# Reshaping a nanobody against a bacterial copper-ion-binding protein

The surface we are looking at belongs to a bacterial copper-ion-binding protein. It spans two helices and their neighboring loops, with acidic side chains around a small nonpolar patch. A nanobody of 123 residues covers it.

Target: MTTITVNGMSCQHCVASVQQALEEIPGISHVTVDLDKKLVSYDGDVEIEVVAKALSNIGFEAVVE

Starting nanobody: QVQLQESGGGLVQAGDSLRLSCAASGRTFSIYSMGWFRQAPGKEREFVAASASVKLYRDSVKGRFTISRNNAKNTVYLQMNSLKPEDTAVYYCVARLTLNLRFRNYLSADTYWGQGTQVTVSS

In silico complex, binder last:
């Protein structure tokens, strides 16, 4: 399980968008979003940089440092 | 029941190019995304590229590899240019289905993997 901080999530539509963007990536599963804590968790052997790019493409910034 | 058939692997020298292909066949209702993972001996399988709503690449292959997809043929391609010895691996085609979206199915069982094709890059 990988957990990352994602900035820019402010509403329930943001949660759905994030879930869809990560679920479309082959090899990712069990995506959960905690809107209050700004956390996104997932399973899969996909590097954080790839996930961050997918999120950036829909307007959200992942903390990769 | 999705069958993924990779082709196009082989032995090449550093700096050469290869094009991998993967065709999905069988009874499929919808293939949402297709992509490639690779695994070198003694290493974990790693993401290479995917063609979904956008194209995604691992950083180490950006600018050298290009993914493309023919939806009518359910086929994905990986054009690999400027190959390096560290690109040596078995390359696996992967497909993600959307068959169960109305039931909120996010299970990894919706992901199908091919048998792999060997790519060897000699120095």
């Amino acid at each position: 399980m990988t957990t990352i901080t994602v900035n820019g999530m402010s509403c329930q539509h943001c949660v759905a968008s994030v879930q869809q963007a990560l679920e479309e990536i082959p090899g990712i599963s069990h995506v959960t979003v905690d809107l209050d804590k700004k956390l996104v968790s997932y399973d899969g052997d996909v590097e954080i940089e790839v996930v961050a790019k997918a999120l950036s493409n829909i307007g959200f910034e992942a903390v990769v440092e | 029941q999705v069958q993924l058939q990779e082709s196009g692997g082989g032995l090449v020298q550093a700096g050469d190019s290869l094009r991998l292909s993967c065709a999905a066949s069988g009874r499929t209702f919808s293939i949402y995304s297709m992509g490639w993972f690779r695994q070198a001996p003694g290493k974990e399988r790693e993401f290479v590229a995917a063609s979904a709503s956008v194209k995604l690449y691992r950083d180490s292959v950006k600018g050298r590899f290009t993914i493309s997809r023919n939806n009518a043929k359910n086929t994905v391609y990986l054009q690999m240019n400027s190959l390096k010895p560290e690109d040596t691996a078995v390359y696996y085609c992967v497909a993600r289905l959307t068959l169960n979206l109305r039931f909120r199915n996010y299970l990894s069982a919706d992901t199908y993997w091919g048998q792999g094709t060997q790519v060897t890059v000699s120095s």

Numbering runs sequentially along each chain, without an antibody scheme. Every structure and outcome you will see is a computed prediction, untested by experiment.

At the start, the binder's S33, F37, A50 and V94 gather around target P26, while its F47 and L56 cover target V50. Its Y32, S33 and S53 hydrogen-bond to target E24, and its R58 and R96 form salt bridges with target E47 and E23, respectively. Each trial makes one or more swaps in the working design, the best binder so far.

## Trial 1: M34I and R58I

We begin with the binder's M34, which grazes target P26, and R58, which lies against target E47 and pairs with its charge. Following M34I and R58I, the binder is predicted to bind far less tightly.

No reliable pose emerges. Isoleucine cannot make a salt bridge, a plausible cause, though M34I may share the blame.

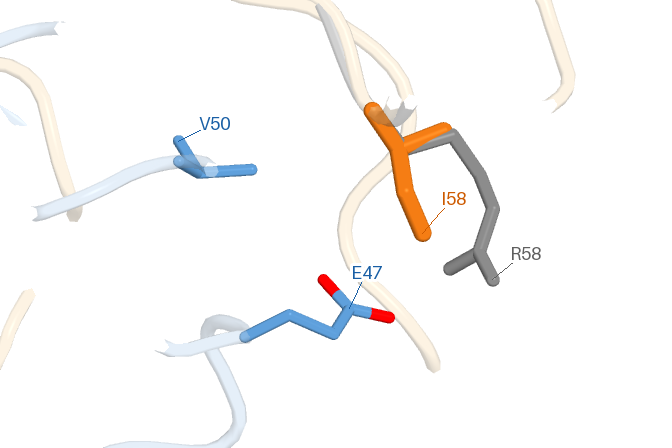
R58I near target E47 and V50, with the old side chain gray, the new one orange and target residues blue. Throughout, dashed lines are the polar contacts of just the one model drawn; the text follows the consensus of the predictions, so the two can differ.

## Trial 2: N100R

N100, in the binder's CDR3, has no lasting contact with the target. Introducing N100R is predicted to raise binding, so this becomes the working design.

The arginine only brushes target A16 and Q20. Binder T98 gains contact with target E23, while Y32 lets go of target E24 and R96 packs less against E23. Positive charge may suit this acidic surface, though R100 forms no salt bridge.

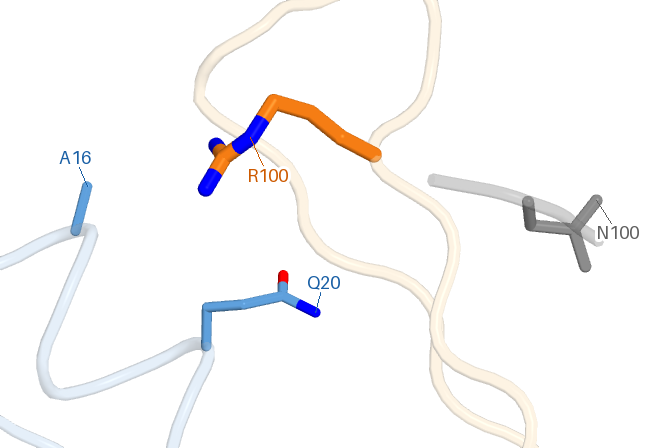
N100R beside target A16 and Q20.

## Trial 3: A52Y

The binder's small A52, in CDR2, rests against target E24. Of the two, the working design and the A52Y variant, the better predicted binder is the working design, by far.

The variant has no convincing placement. Probably a tyrosine ring cannot fit where a methyl group sits.

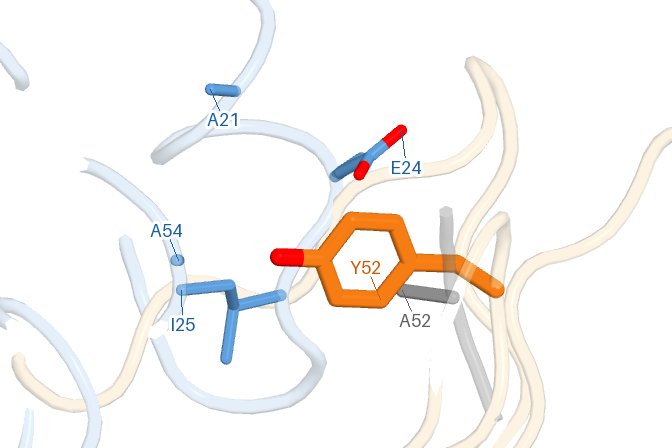
A52Y among target A21, E24, I25 and A54.

## Trial 4: S33V, V54T, T98S and L107H

Binder S33 bonds to the backbone of target E24 and touches P26, while V54 meets target N57. T98 bonds to target Q20 and touches E23 and E24; L107 covers target Q19, Q20 and E23. Incorporating all four swaps is expected to reduce affinity sharply.

The pose becomes uncertain. Valine lacks serine's hydroxyl, but we cannot single out one swap.

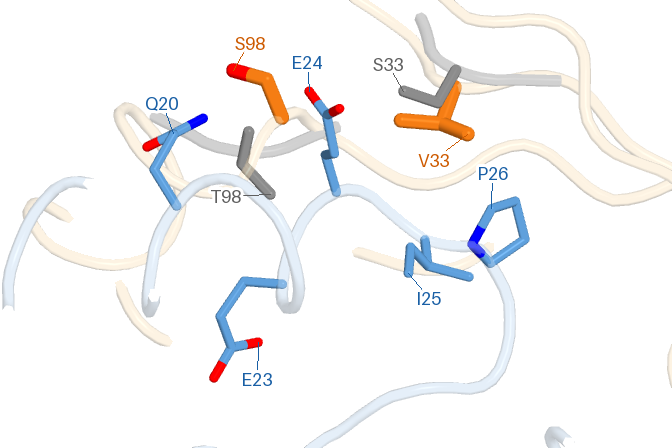
T98S and S33V with target Q20, E23, E24 and P26.

## Trial 5: L107P

Now take binder L107 alone, lying across target Q19, Q20 and E23. Bearing L107P, the binder is predicted to bind much less strongly.

No dependable complex forms in the model. Proline shortens the side chain and restricts the backbone, which may upset CDR3 while it leans on this helix.

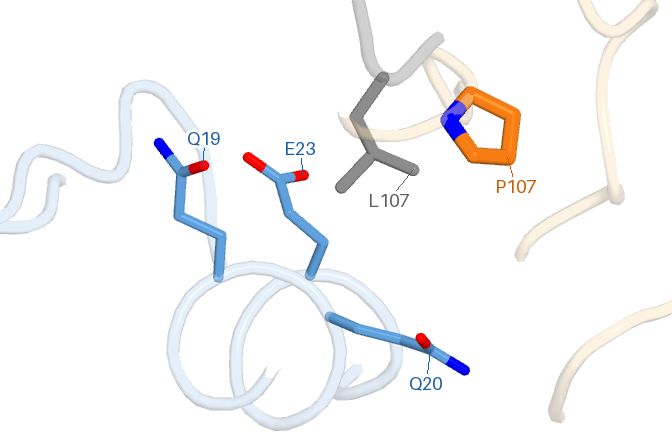
L107P beside target Q19, Q20 and E23.

## Trial 6: M34I and L56W

Binder M34 skims target P26, and L56 nestles among target I25, V50, K53 and A54. I'd call M34I with L56W a heavy loser for predicted binding.

The model cannot settle on a pose. Tryptophan may overfill leucine's niche, but M34I appears in this setback and in trial 1, so it is also a suspect.

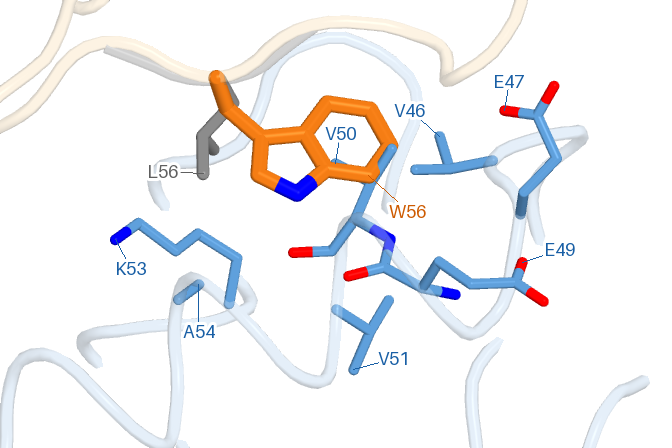
L56W near target V50, K53 and A54.

## Trial 7: R100L

We return to binder R100 and its light touch on target A16 and Q20. Following R100L, the binder is expected to bind less tightly.

Leucine finds no stable contact. Binder T98 loses target E23 as R96 regains packing there, and R58 loses its packing on target E47. Arginine outperforms both asparagine and leucine, suggesting that charge or reach matters here.

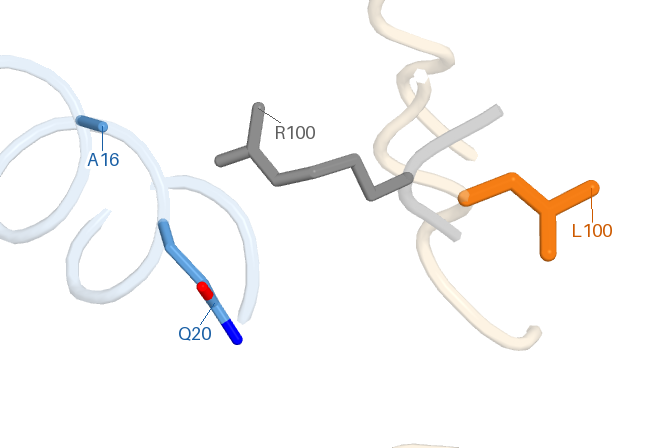
R100L beside target A16 and Q20.

## Trial 8: V54A, L56I, T98P and R100I

Binder V54 touches target N57, and L56 fills the niche by target I25 and V50. T98 bonds to target Q20, which R100 grazes. Introducing these four swaps is predicted to lower binding greatly.

There is no trustworthy pose to inspect. Altered packing, a lost hydroxyl and a lost charge could all contribute.

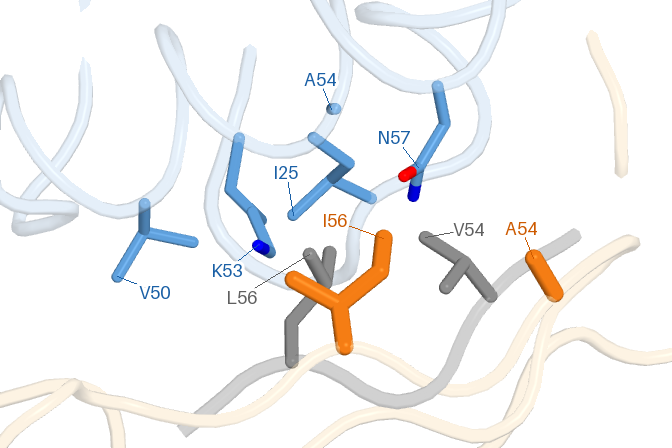
L56I and V54A with target I25, V50, K53, A54 and N57.

## Trial 9: S33A

Binder S33 sits against target P26 and hydrogen-bonds to the backbone of E24. Between the working design and the S33A variant, the prediction strongly favors the working design.

Removing a single oxygen leaves the pose unresolved. Alanine should fit easily, so I infer that the hydroxyl's hydrogen bond matters.

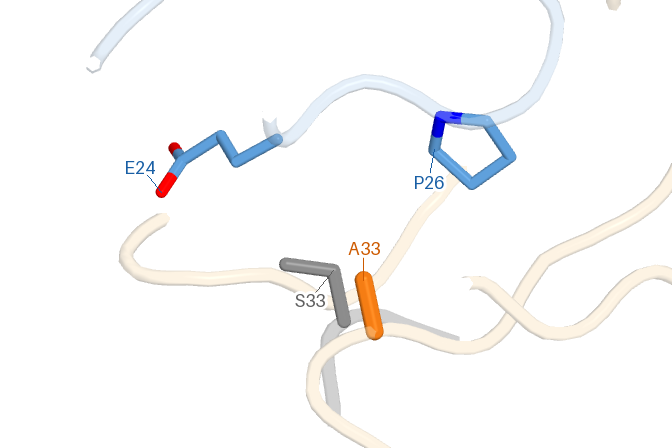
S33A next to target E24 and P26.

## Trial 10: V94I, R96N, T98I and A109S

All four sites belong to the binder's CDR3. V94 touches target P26, T98 bonds to target Q20, and A109 brushes target E23. R96 pairs with that glutamate and bonds to the target backbone at E23 and I28. Incorporating these swaps is predicted to reduce affinity steeply.

No clear pose survives. Asparagine lacks arginine's reach and charge, making R96N a reasonable but unproven culprit.

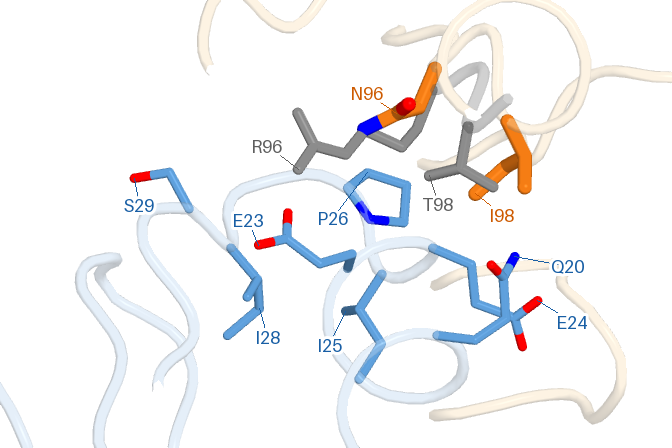
R96N and T98I near target Q20, E23, E24, P26 and I28.

## Trial 11: V54I, T98I, L101H and Y106R

Binder V54 meets target N57, and T98 touches target Q20, E23 and E24. L101 and Y106 make no regular contact. Bearing these four swaps, the binder is predicted to bind more strongly, and we carry them all forward.

The larger I54 reaches target K53 as well as N57, and binder Y32 recovers its hold on target E24. I98, H101 and R106 have no persistent contacts. Extra packing or positive charge may help, but no swap earns individual credit. Evidently T98's hydrogen bond is dispensable in this combination.

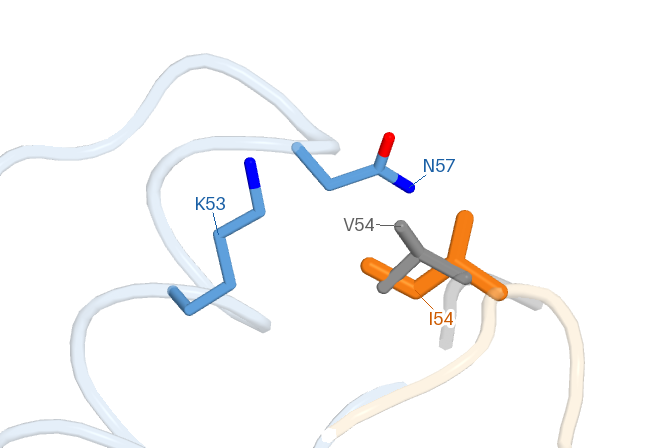
V54I against target K53 and N57.

## Trial 12: A109I

Binder A109 now has no consistent contact with the target. I'd call A109I a big loser for predicted binding.

The variant lacks a credible pose. Added bulk might disturb this arrangement of CDR3, but the contacts offer no explanation.

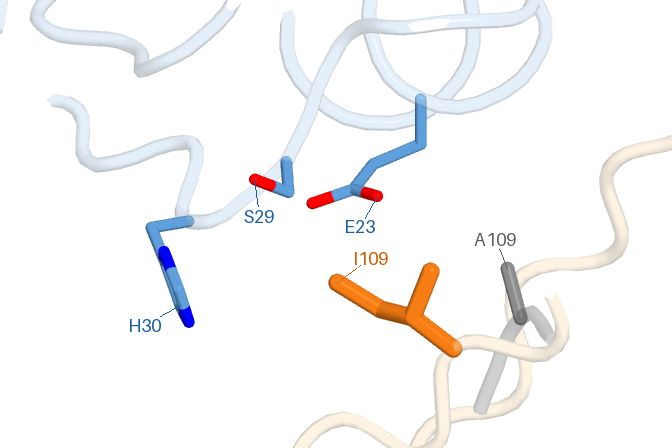
A109I with target E23, S29 and H30.

## Trial 13: L97V and T111D

Neither L97 nor T111, both in the binder's CDR3, regularly touches the target. Following L97V and T111D, the binder is expected to bind far less tightly.

Its placement becomes unreliable. Either swap might alter the loop's shape, and aspartate brings negative charge toward an acidic target.

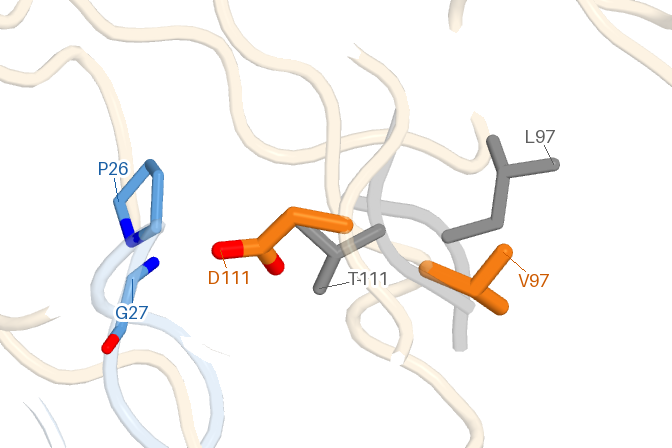
L97V and T111D near target P26 and G27.

## Trial 14: L107P

Here is L107P again, but binder L107 no longer has a lasting target contact. Introducing it now is predicted to raise binding, giving us a new working design.

Proline also stays off the target. Binder F37 gains target V46, while Y32 loses its bond to target E24. R96 gives up its salt bridge and its bond to target I28. Perhaps proline usefully stiffens the loop once leucine's packing, present in trial 5, is no longer at stake.

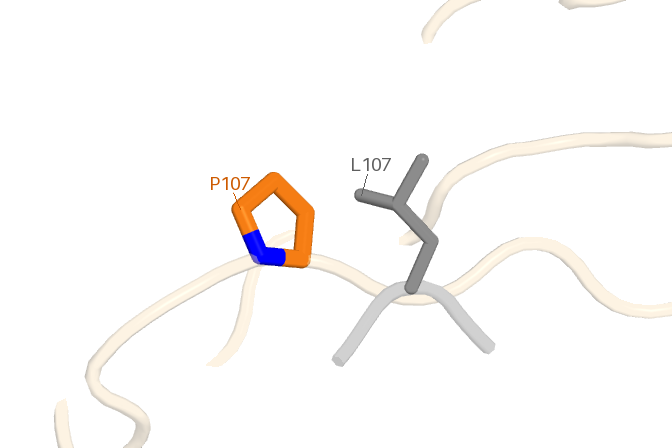
L107P, with no target residue close enough to draw.

## Trial 15: T111D

Binder T111 now just reaches target G27. Of the working design and the T111D variant, the better predicted binder is the working design, by a wide margin.

Aspartate alone is enough to leave the pose in doubt. In this setting, its charge may lack a suitable partner.

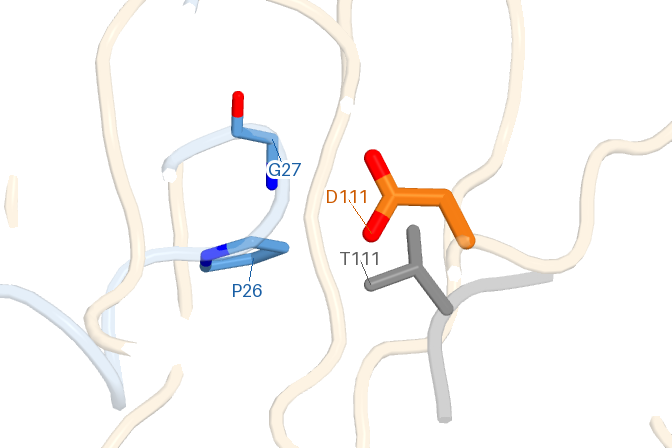
T111D beside target P26 and G27.

## Trial 16: L99I and T111D

Binder L99 has no stable target contact, and T111 grazes target G27. Incorporating L99I with T111D is expected to reduce affinity severely.

Again no firm pose appears. T111D could account for that by itself, so we learn only that L99I does not rescue it.

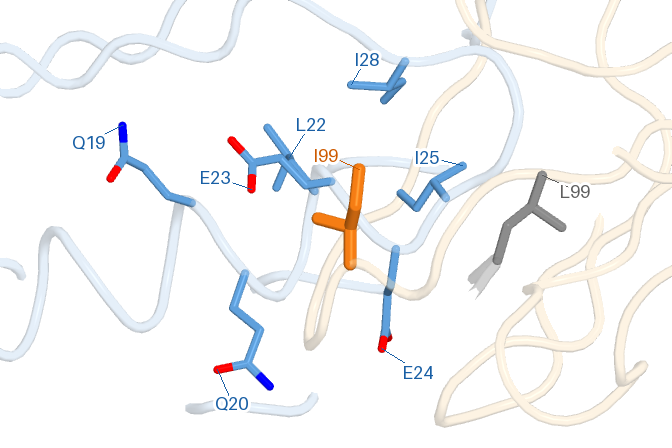
L99I with target Q19, Q20, E23 and E24.

## Trial 17: A109I

We revisit binder A109, still without a regular target contact, now with P107 nearby. Bearing A109I, the binder is predicted to bind with roughly unchanged strength, and we keep alanine.

Isoleucine makes no lasting contact either. Binder R96 regains its bond to target I28, but F37 loses target V46 and D59 approaches the like-charged target E49. Proline may have reshaped the loop to tolerate bulk it could not in trial 12.

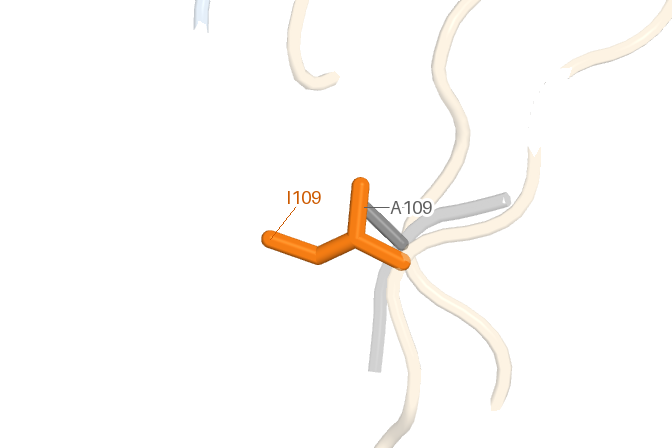
A109I, with no target residue near enough to show.

## Trial 18: S33D

Binder S33 still bonds to the backbone of target E24 and touches P26. I'd call S33D a major loser for predicted binding.

The model finds no secure pose. Aspartate puts negative charge near glutamates and, like alanine and valine, lacks the hydroxyl that probably donates this bond.

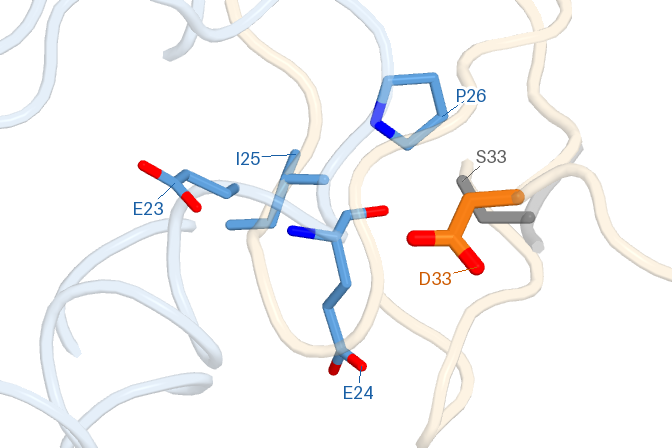
S33D among target E23, E24, I25 and P26.

## Trial 19: Y32A and T111D

Binder Y32 rests on target E24, and T111 skims target G27. Following Y32A and T111D, the binder is predicted to bind more tightly, and we keep both.

A32 has no steady contact, while D111 hydrogen-bonds to the backbone of target G27. Binder R58 and R96 gain packing on target E47 and E24, respectively. F37 loses several contacts, and D59 nears target E49.

Compared with trial 15, Y32A makes the difference, perhaps by letting the binder shift so that aspartate finds a partner. We never see Y32A alone, so its independent effect is unknown.

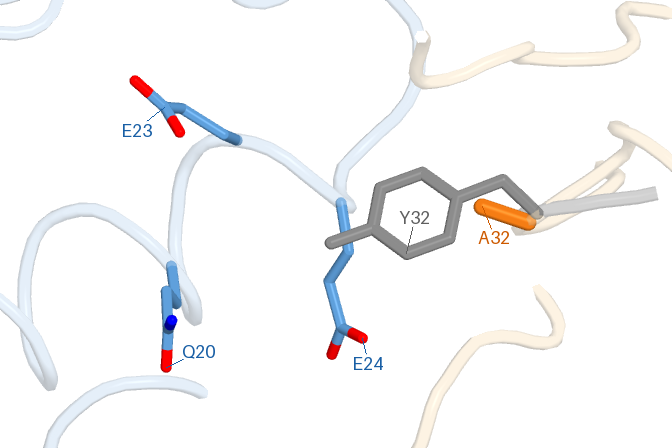
Y32A near target Q20, E23 and E24.

## What this target wants from a binder

The best design overall comes from trial 19 and is predicted to bind far better than the start, with a confident interface. It carries Y32A, V54I, T98I, N100R, L101H, Y106R, L107P and T111D.

Final nanobody: QVQLQESGGGLVQAGDSLRLSCAASGRTFSIASMGWFRQAPGKEREFVAASASIKLYRDSVKGRFTISRNNAKNTVYLQMNSLKPEDTAVYYCVARLILRHRFRNRPSADDYWGQGTQVTVSS

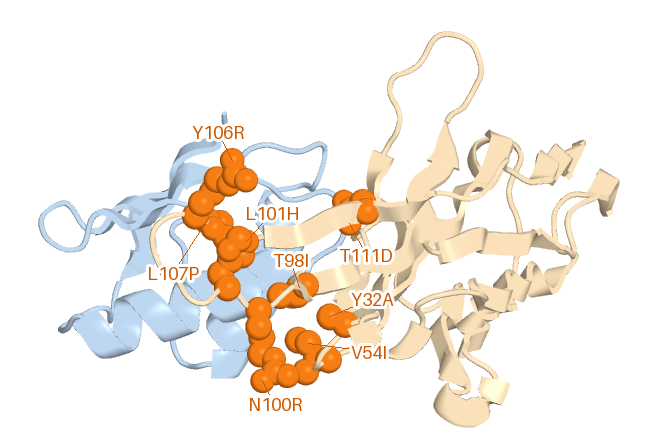
The whole final complex, with the target pale blue, the binder pale orange and side chains changed from the start as orange spheres.

The predictions favor a close fit around target E24 and P26. On the binder, that means serine's hydroxyl at 33 and a small residue at 52. S53 and I98 also meet target E24, while F37, A50 and V94 surround target P26. Nonpolar F47, I54 and L56 cover the target's second helix.

The favored designs keep R58 paired with target E47 and R96 bonded to the target backbone at E23, I25 and I28, although neither arginine is tested alone. Arginine is also preferred at binder position 100, despite little direct contact.

The predictions argue against replacing binder S33, putting a large ring at 52 and, less certainly, enlarging L56. Other choices depend on context: P107 helps once leucine has left the target's surface, and D111 is favored only alongside A32. On this acidic target, avoid adding negative charge unless the binder can position it against a hydrogen-bond donor.